A threonine, set just after a proline at the start of a helix, is the landmark of this site. The target is a bacterial transcriptional regulatory protein, possibly just one domain of it, and the binder is a 94-residue minibinder. Structures and outcomes here are both computed, so each verdict rests on a prediction and not on an experiment.

Target sequence: MAKQAGSTTRNVRGSRTGRPIMALLDLLGRRWTLRILWELREEPLTSRALRMACDEASPTVLQARLDDLREAGFVELGEGGGYGLTPLGRDLCETFMPLHRFAERWRK

Starting binder: NPYDLTPAERREAEDAYLEVRAILPEFPEIGYRATRRKILDLADRFVRDFERRIREARRAGDLERAQRVDNRMLLFDELFMRLLQELEELAAAQ

Predicted starting complex, target first:
């Protein structure tokens, strides 16, 4: 049975309807998710550096969020222990930034 | 004790940690990825419960209670980070 070309199934926690946009919004709405993606835009970071950037978030919660992002295919762990964006994760960040800028204009 | 916990408070944080740690022996059977996922899911639930209790205490104006729950969460987090390091070392030894 041939696999559909270009299709990749991701396990995204929190989806109740099975719609990809809702699963994505559930993930992005979890504590620290957007902040982690933002901090990884420039360079890979260790979990220690990410924790500092996230107001010294609980390392337990931070690791759970990183695992969620890895399962979704947006983040990868490199040799040496640094976390970085995958190509898909970078695309997500670029896709999200116009919405972020709109939100800033909306609530000036 | 750097967290200034009563024996009962220390037992609570340590008991939560031991529940999470009890997953570690599954590593040979289910592999690194599945073991890590189970550990993180359970530990996340414990920390979210600590955080909820801290928020409730603060809303009630009970800052001493909030601090005591935070102290338990800090001990749990310390123990969890050691567990995660142990898992990484076991995986690297493969």
């Amino acid at each position: 049975m041939a696999k559909q070309a270009g299709s990749t199934t991701r396990n995204v926690r929190g989806s109740r309807t099975g719609r990809p946009i809702m699963a994505l919004l559930d993930l992005l709405g979890r504590r620290w998710t957007l902040r982690i993606l933002w901090e990884l835009r420039e360079e890979p970071l260790t979990s220690r550096a990410l924790r500092m950037a996230c107001d010294e978030a609980s390392p337990t919660v931070l690791q759970a969020r990183l695992d969620d992002l890895r399962e979704a295919g947006f983040v990868e762990l490199g040799e040496g222990g640094g976390y970085g964006l995958t190509p898909l994760g970078r695309d997500l960040c670029e896709t999200f930034m116009p919405l972020h800028r709109f939100a800033e204009r909306w609530r000036k | 004790n750097p967290y200034d916990l009563t024996p009962a408070e220390r037992r609570e944080a340590e008991d939560a940690y031991l529940e999470v740690r009890a997953i570690l022996p599954e590593f040979p059977e289910i592999g690194y990825r599945a073991t890590r996922r189970k550990i993180l899911d359970l530990a996340d639930r414990f920390v979210r419960d600590f955080e909820r209790r801290i928020r409730e205490a603060r809303r009630a104006g009970d800052l001493e209670r909030a601090q005591r729950v935070d102290n338990r969460m800090l001990l749990f987090d310390e123990l969890f980070m050691r567990l995660l390091q142990e898992l990484e070392e076991l995986a690297a030894a493969q």

That threonine is the target's Thr60, flanked by Ser58, Pro59 and Val61. Its helix runs on through Gln63, Ala64 and Arg65 to an acidic patch of Asp67, Asp68 and Glu71. The binder lays helix 2 along this stretch, while helix 3 covers the Thr60 end. Each step mutates the parent, meaning the best binder so far.

Step 1 is Val47Glu, in helix 2, where the valine rests against the target's Thr60 and Val61. Predicted binding is weaker. The variant cannot be placed reliably on the target, but the likely problem is a carboxylate having to shed water against a largely nonpolar patch.

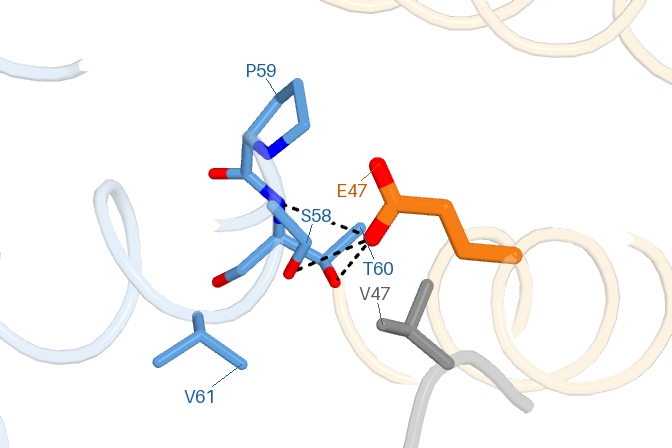
Val47Glu, with the old side chain in gray, the new one in orange, and target Ser58, Pro59, Thr60 and Val61 in blue. In every panel, a dashed line is a polar contact in that particular model; some don't hold up in repeat predictions, and the text doesn't count them.

Step 2, Arg33Trp, replaces a helix 2 arginine that forms a salt bridge with target Glu71. Predicted affinity is essentially unchanged, and the parent stays. The tryptophan lies against target Arg70, while the binder's Arg37 picks up Glu71, which may make up for the lost pairing.

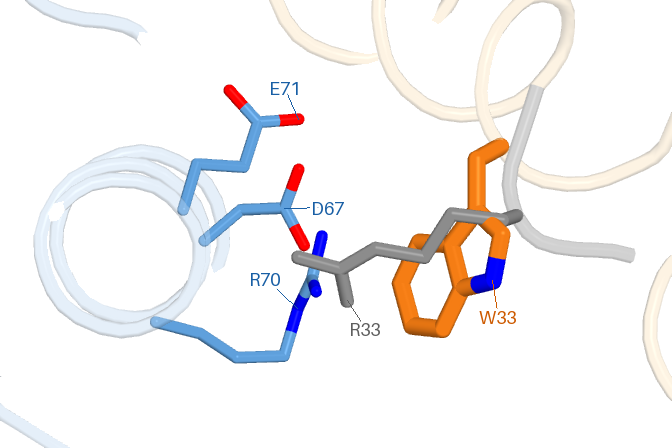
Arg33Trp beside target Asp67, Arg70 and Glu71.

In step 3, Arg33Gln/Phe80Gln changes that same partner of Glu71 along with a helix 3 phenylalanine that covers target Thr60. The pair is expected to hurt, and no dependable model of the complex emerges. Since Arg33 has just proved replaceable, I suspect the loss of nonpolar surface at position 80, though neither glutamine is tested alone.

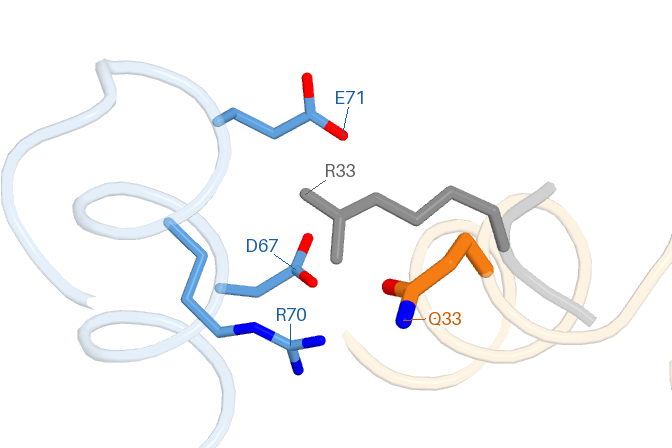
Arg33Gln, laid onto the parent's pose, near target Asp67, Arg70 and Glu71.

Step 4 is Arg33Val/Arg37Gly. In the parent, Arg33 pairs with the target's Glu71, and Arg37, a turn along helix 2, with its Asp67 and Asp68. This variant is predicted to bind more weakly, and its placement is uncertain. It offers less positive charge to the acidic patch, and glycine tends to loosen a helix; either could contribute.

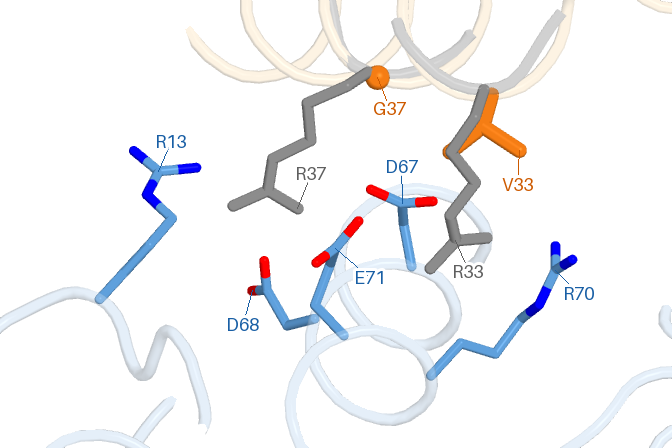
Arg33Val/Arg37Gly, superposed on the parent's pose, with target Asp67, Asp68 and Glu71.

Step 5 turns to helix 3 with Asp77Leu. The aspartate hydrogen-bonds to target Ser58 and Thr60 and sits against Pro59. Predicted affinity falls. There is no trustworthy pose to inspect, but leucine's side chain cannot accept hydrogen bonds, so it probably leaves polar groups at the start of the target helix without a partner.

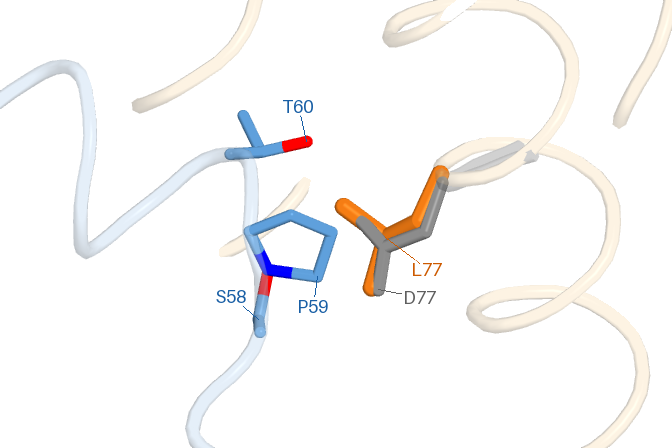
Asp77Leu, laid onto the parent's pose, facing target Ser58, Pro59 and Thr60.

Arg36Ile, step 6, alters a helix 2 arginine that hydrogen-bonds to target Gln63 and pairs with Asp67, while lying near the positive charge of target Arg70. The mutation is expected to hurt, and the binding geometry becomes unclear. Presumably the arginine's polar contacts are worth more than any repulsion it suffers.

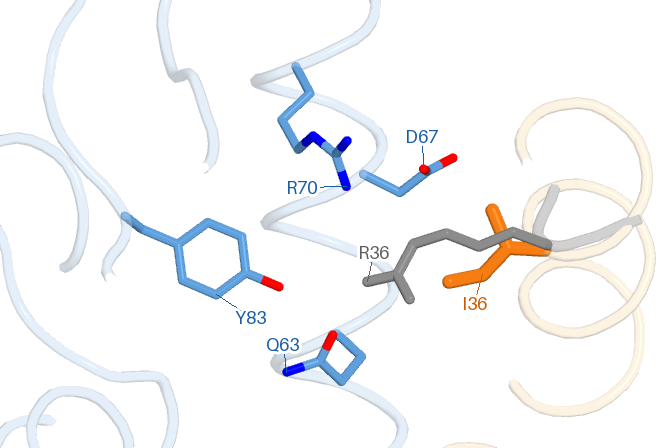
Arg36Ile, overlaid on the parent's pose, among target Gln63, Asp67, Arg70 and Tyr83.

Step 7 is Glu78Phe, at a helix 3 position with no consistent contact to the target. Predicted binding is weaker, with no well-defined arrangement of the two chains. The contacts do not explain this result, although an effect on the binder's own fold is conceivable.

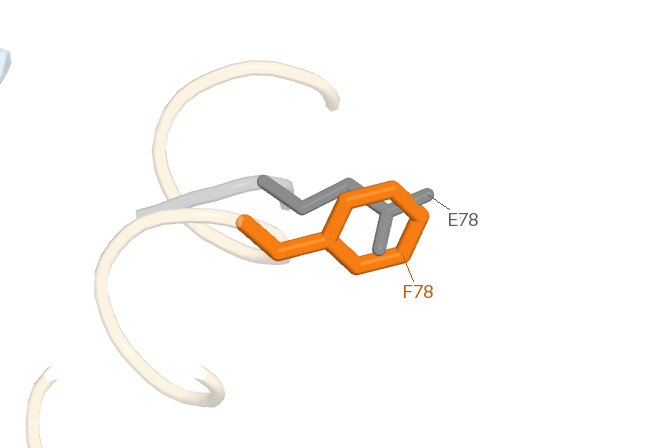
Glu78Phe, with no target residue close enough to be drawn.

Step 8 combines Arg37Lys/Ala43Ser in helix 2. The arginine bridges to target Asp67 and Asp68, and the alanine only grazes Thr60. Predicted affinity drops, and the new contacts cannot be read with confidence. Lysine keeps the charge but may span neighbouring carboxylates less well than a guanidinium does, or serine may be unwelcome near Thr60. The double mutation cannot separate these possibilities.

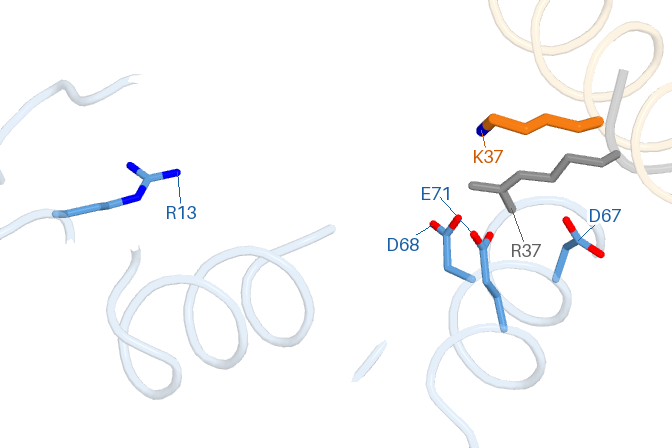
Arg37Lys opposite target Arg13, Asp67, Asp68 and Glu71.

Step 9, Asp77Thr, puts a different polar side chain where aspartate meets target Ser58, Pro59 and Thr60. The variant is predicted to bind more weakly and finds no convincing position on the target. Taken with the leucine result, this suggests that polarity alone is insufficient. A carboxylate can accept hydrogen bonds through both oxygens, and its charge suits the partially positive amino end of a helix.

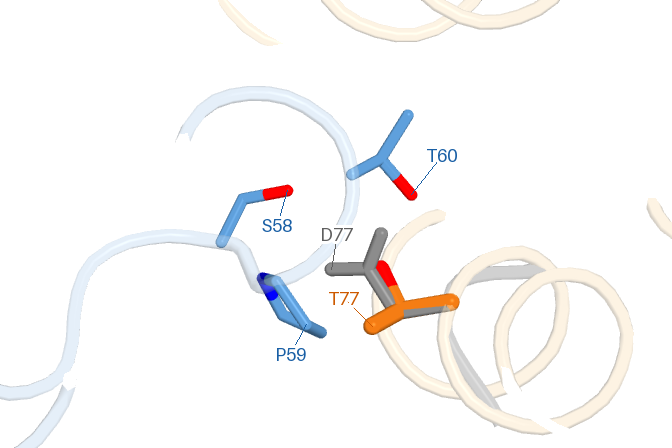
Asp77Thr, superposed on the parent's pose, next to target Ser58, Pro59 and Thr60.

Step 10, Asp44Glu, adds a methylene to a helix 2 acid that touches target Ala64 and forms a salt bridge with Arg65. Predicted binding is far stronger, and this variant becomes the parent. Glutamate keeps the same partners, while the binder's Arg37 trades target Asp67 for Glu71. The longer side chain may reach Arg65 with better geometry and let the helix settle more comfortably, though such a modest change in contacts does not fully explain so large a gain.

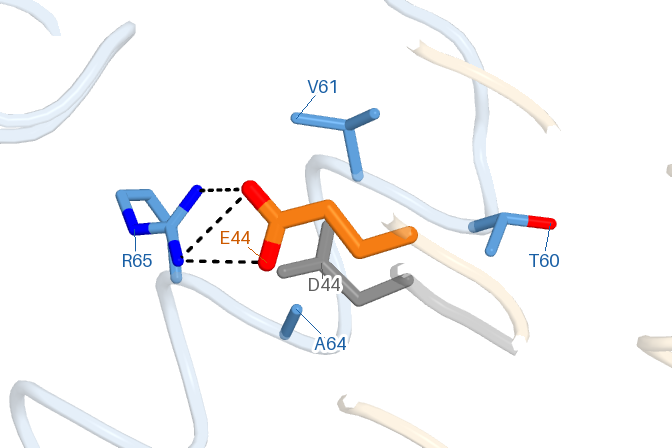
Asp44Glu with target Thr60, Val61, Ala64 and Arg65.

Step 11 is Ala43Thr/Asp77Ser, changing the alanine that brushes target Thr60 and the aspartate that hydrogen-bonds to Ser58 and Thr60. Predicted affinity falls sharply, and the complex is no longer modelled reliably. Losing the carboxylate would fit the other results at position 77, but extra bulk at position 43 could share the blame.

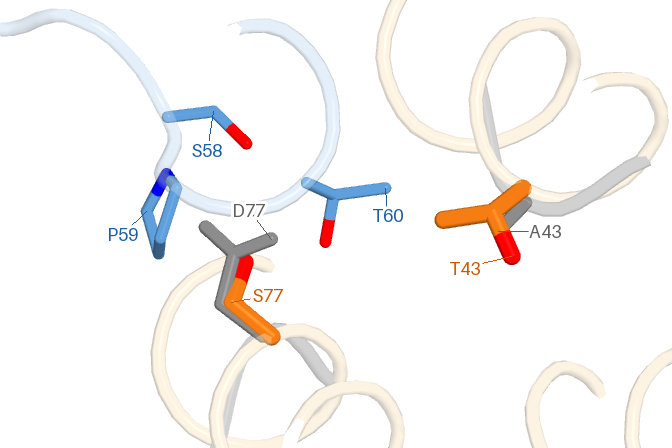
Ala43Thr/Asp77Ser, laid onto the parent's pose, around target Ser58, Pro59 and Thr60.

In step 12, Leu84Ala shortens a helix 3 leucine that leans on target Gln63. This is expected to hurt. Alanine makes no lasting contact, and the binder's Met81 also loses touch with Gln63. The binder's Phe80 now meets that glutamine, and its Arg36 and Arg37 gain salt bridges to target Glu71 and Asp67, respectively, but these apparently do not repay the lost packing.

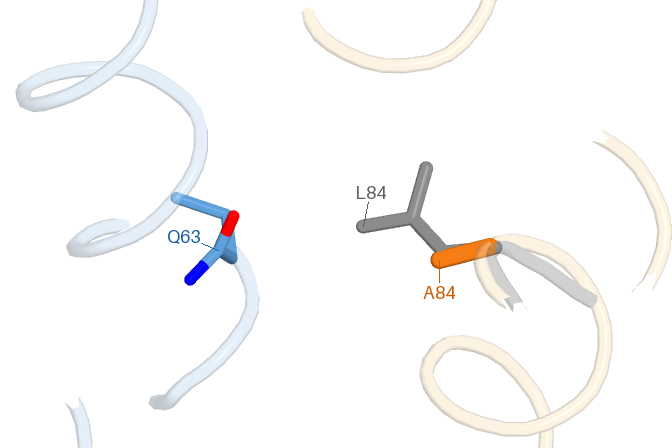
Leu84Ala beside target Gln63.

Step 13 is Arg36His, at the arginine that in this parent pairs with target Asp67 and lies near Arg70. Predicted binding weakens. Histidine still touches Asp67 but makes no salt bridge, as one might expect of a shorter, mostly neutral side chain. Like the isoleucine result, this points to a need for reach and positive charge.

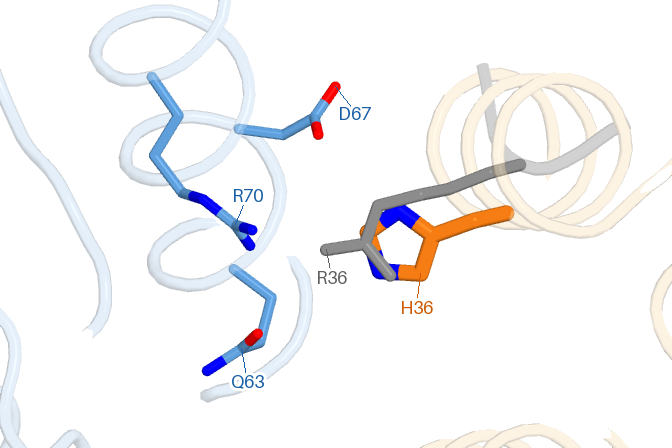
Arg36His near target Gln63, Asp67 and Arg70.

Step 14, Asp70Lys, reverses a charge on the binder's helix 3, at a residue with no persistent target contact. The variant is predicted to bind more tightly and takes over as parent. Lysine does not engage the target either. A close approach between binder Arg55 and target Arg31 disappears, but it also did so with Arg36His, so that is a doubtful explanation. A longer-range electrostatic effect or a change within the binder is possible.

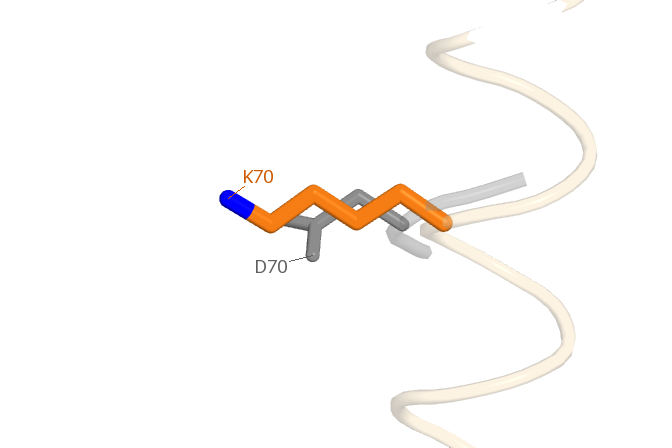
Asp70Lys on the binder, with no target residue near enough to show.

Step 15, Val47Leu, enlarges the nonpolar side chain lying against target Thr60 and Val61. Predicted affinity falls. The binder shifts, bringing the leucine onto target Ser58 and the binder's Glu51 against target Trp32 and Glu56, while Arg33 and Arg36 lose their salt bridges to the acidic patch. Leucine and glutamate both reach farther than valine, so this spot probably suits a compact nonpolar residue.

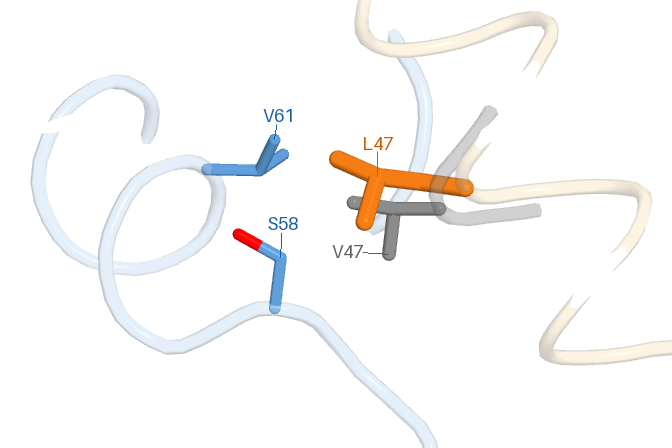
Val47Leu, with the parent laid onto the new pose, beside target Ser58 and Val61.

Phe76Gln, step 16, replaces a helix 3 ring that just skims target Thr60. Predicted binding holds about level, so the mutation is not carried forward. Glutamine has no regular partner on the target. Elsewhere there are small adjustments, with the binder's Met81 gaining Thr60 and its Leu84 losing Gln63, for example. The ring seems to contribute little to the interface.

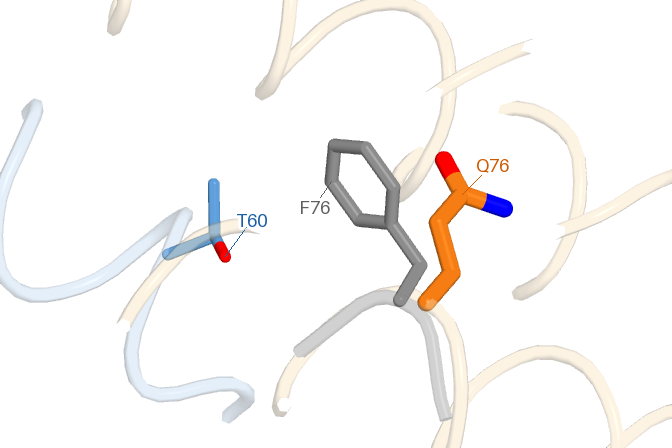
Phe76Gln near target Thr60.

Step 17 is Phe80Tyr, adding a hydroxyl to the ring that covers target Thr60. The variant is predicted to bind much more weakly, and no credible pose remains. The hydroxyl may lack either room or a hydrogen-bonding partner. A dislike of polar groups here would also fit the earlier variant carrying Phe80Gln.

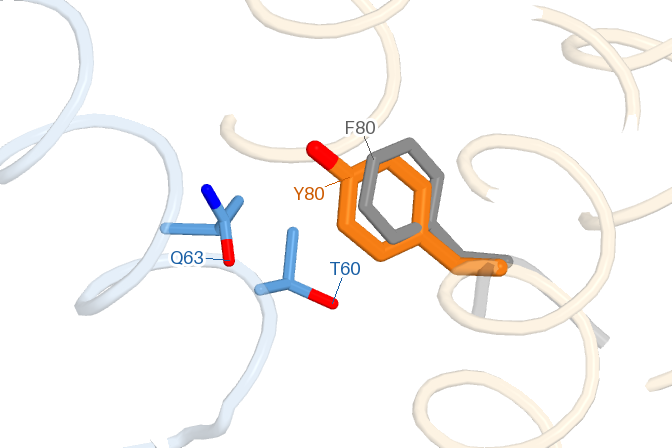
Phe80Tyr with target Thr60 and Gln63.

Step 18, Glu44Gln, swaps an amide for the carboxylate of the residue that touches target Ala64 and pairs with Arg65. The change is expected to hurt. Glutamine still lies against Ala64, but its link to Arg65 is now a hydrogen bond instead of a salt bridge. Because the side chains are nearly the same shape, this argues that charge matters here as well as length.

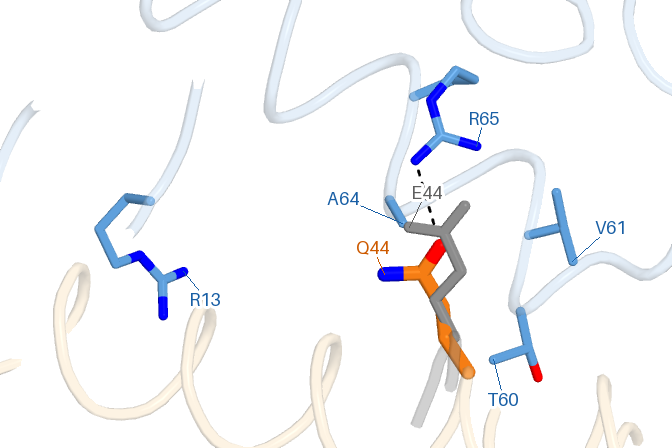
Glu44Gln facing target Thr60, Val61, Ala64 and Arg65.

Step 19 is Leu74Gly/Phe80Ile, both in helix 3. The leucine has no sustained target contact, and the phenylalanine sits on target Thr60. Predicted affinity rises, and both mutations are kept. Isoleucine stays on Thr60, and glycine remains out of contact. The binder's Met81, Asp77 and Arg36 gain packing against target Thr60, Ser58 and Asp67, respectively, and Arg36 is no longer close to target Arg70. In exchange, binder Arg33 lets go of Glu71, and Leu40 of Asp67. A smaller nonpolar residue at position 80 may let helix 3 sit closer, but the gain cannot be assigned to either mutation alone.

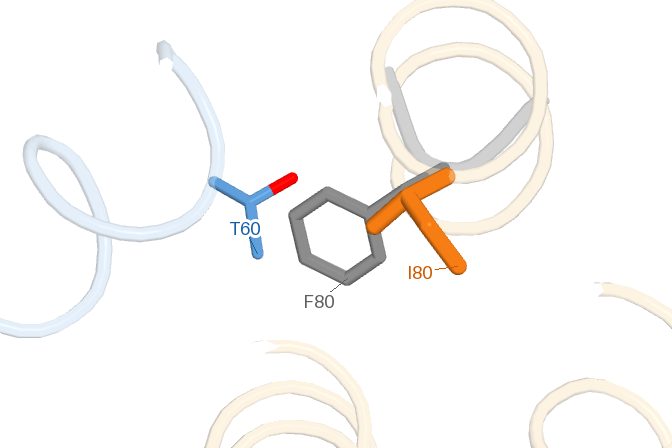
Phe80Ile beside target Thr60.

The best design overall is therefore Asp44Glu/Asp70Lys/Leu74Gly/Phe80Ile. It is predicted to bind far more tightly than the starting binder, and its interface is modelled with confidence.

Final binder: NPYDLTPAERREAEDAYLEVRAILPEFPEIGYRATRRKILDLAERFVRDFERRIREARRAGDLERAQRVKNRMGLFDELIMRLLQELEELAAAQ

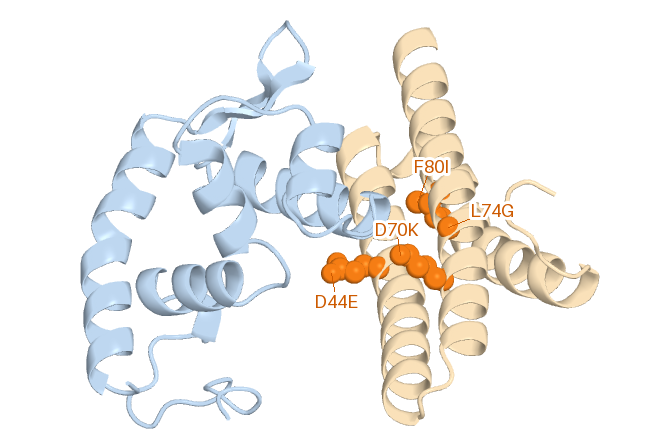
The whole final complex, with the target in pale blue, the binder in pale orange, and the side chains that differ from the start as orange spheres.

What the predictions favor against this target is a close, mostly nonpolar fit around Thr60, with matched charges along the rest of the helix. At the Thr60 end, that means an aspartate at binder position 77 to hydrogen-bond with target Ser58 and Thr60, a compact valine at 47, and a hydrophobic residue at 80, where isoleucine does best in company with Gly74. The binder's Met81 and Leu40 extend the packing across target Pro59, Gln63 and Ala64, though neither is varied. Leucine is preferred to alanine at 84, even though it is not among the final contacts.

Further along, the predictions favor glutamate at binder position 44, with both the length and the charge to meet target Arg65, and arginines at 36 and 37 for target Asp67, Asp68 and Glu71. The binder's Glu51 adds an untested salt bridge to target Arg31. Positions 33 and 76 look more forgiving, while the preferences for lysine at 70 and glutamate at 78 suggest that binder residues outside the interface count too. The changes to avoid are extra bulk or charge at 47, polar groups at 80, loss of the carboxylate at 44 or 77, and removal of the arginines at 36 and 37.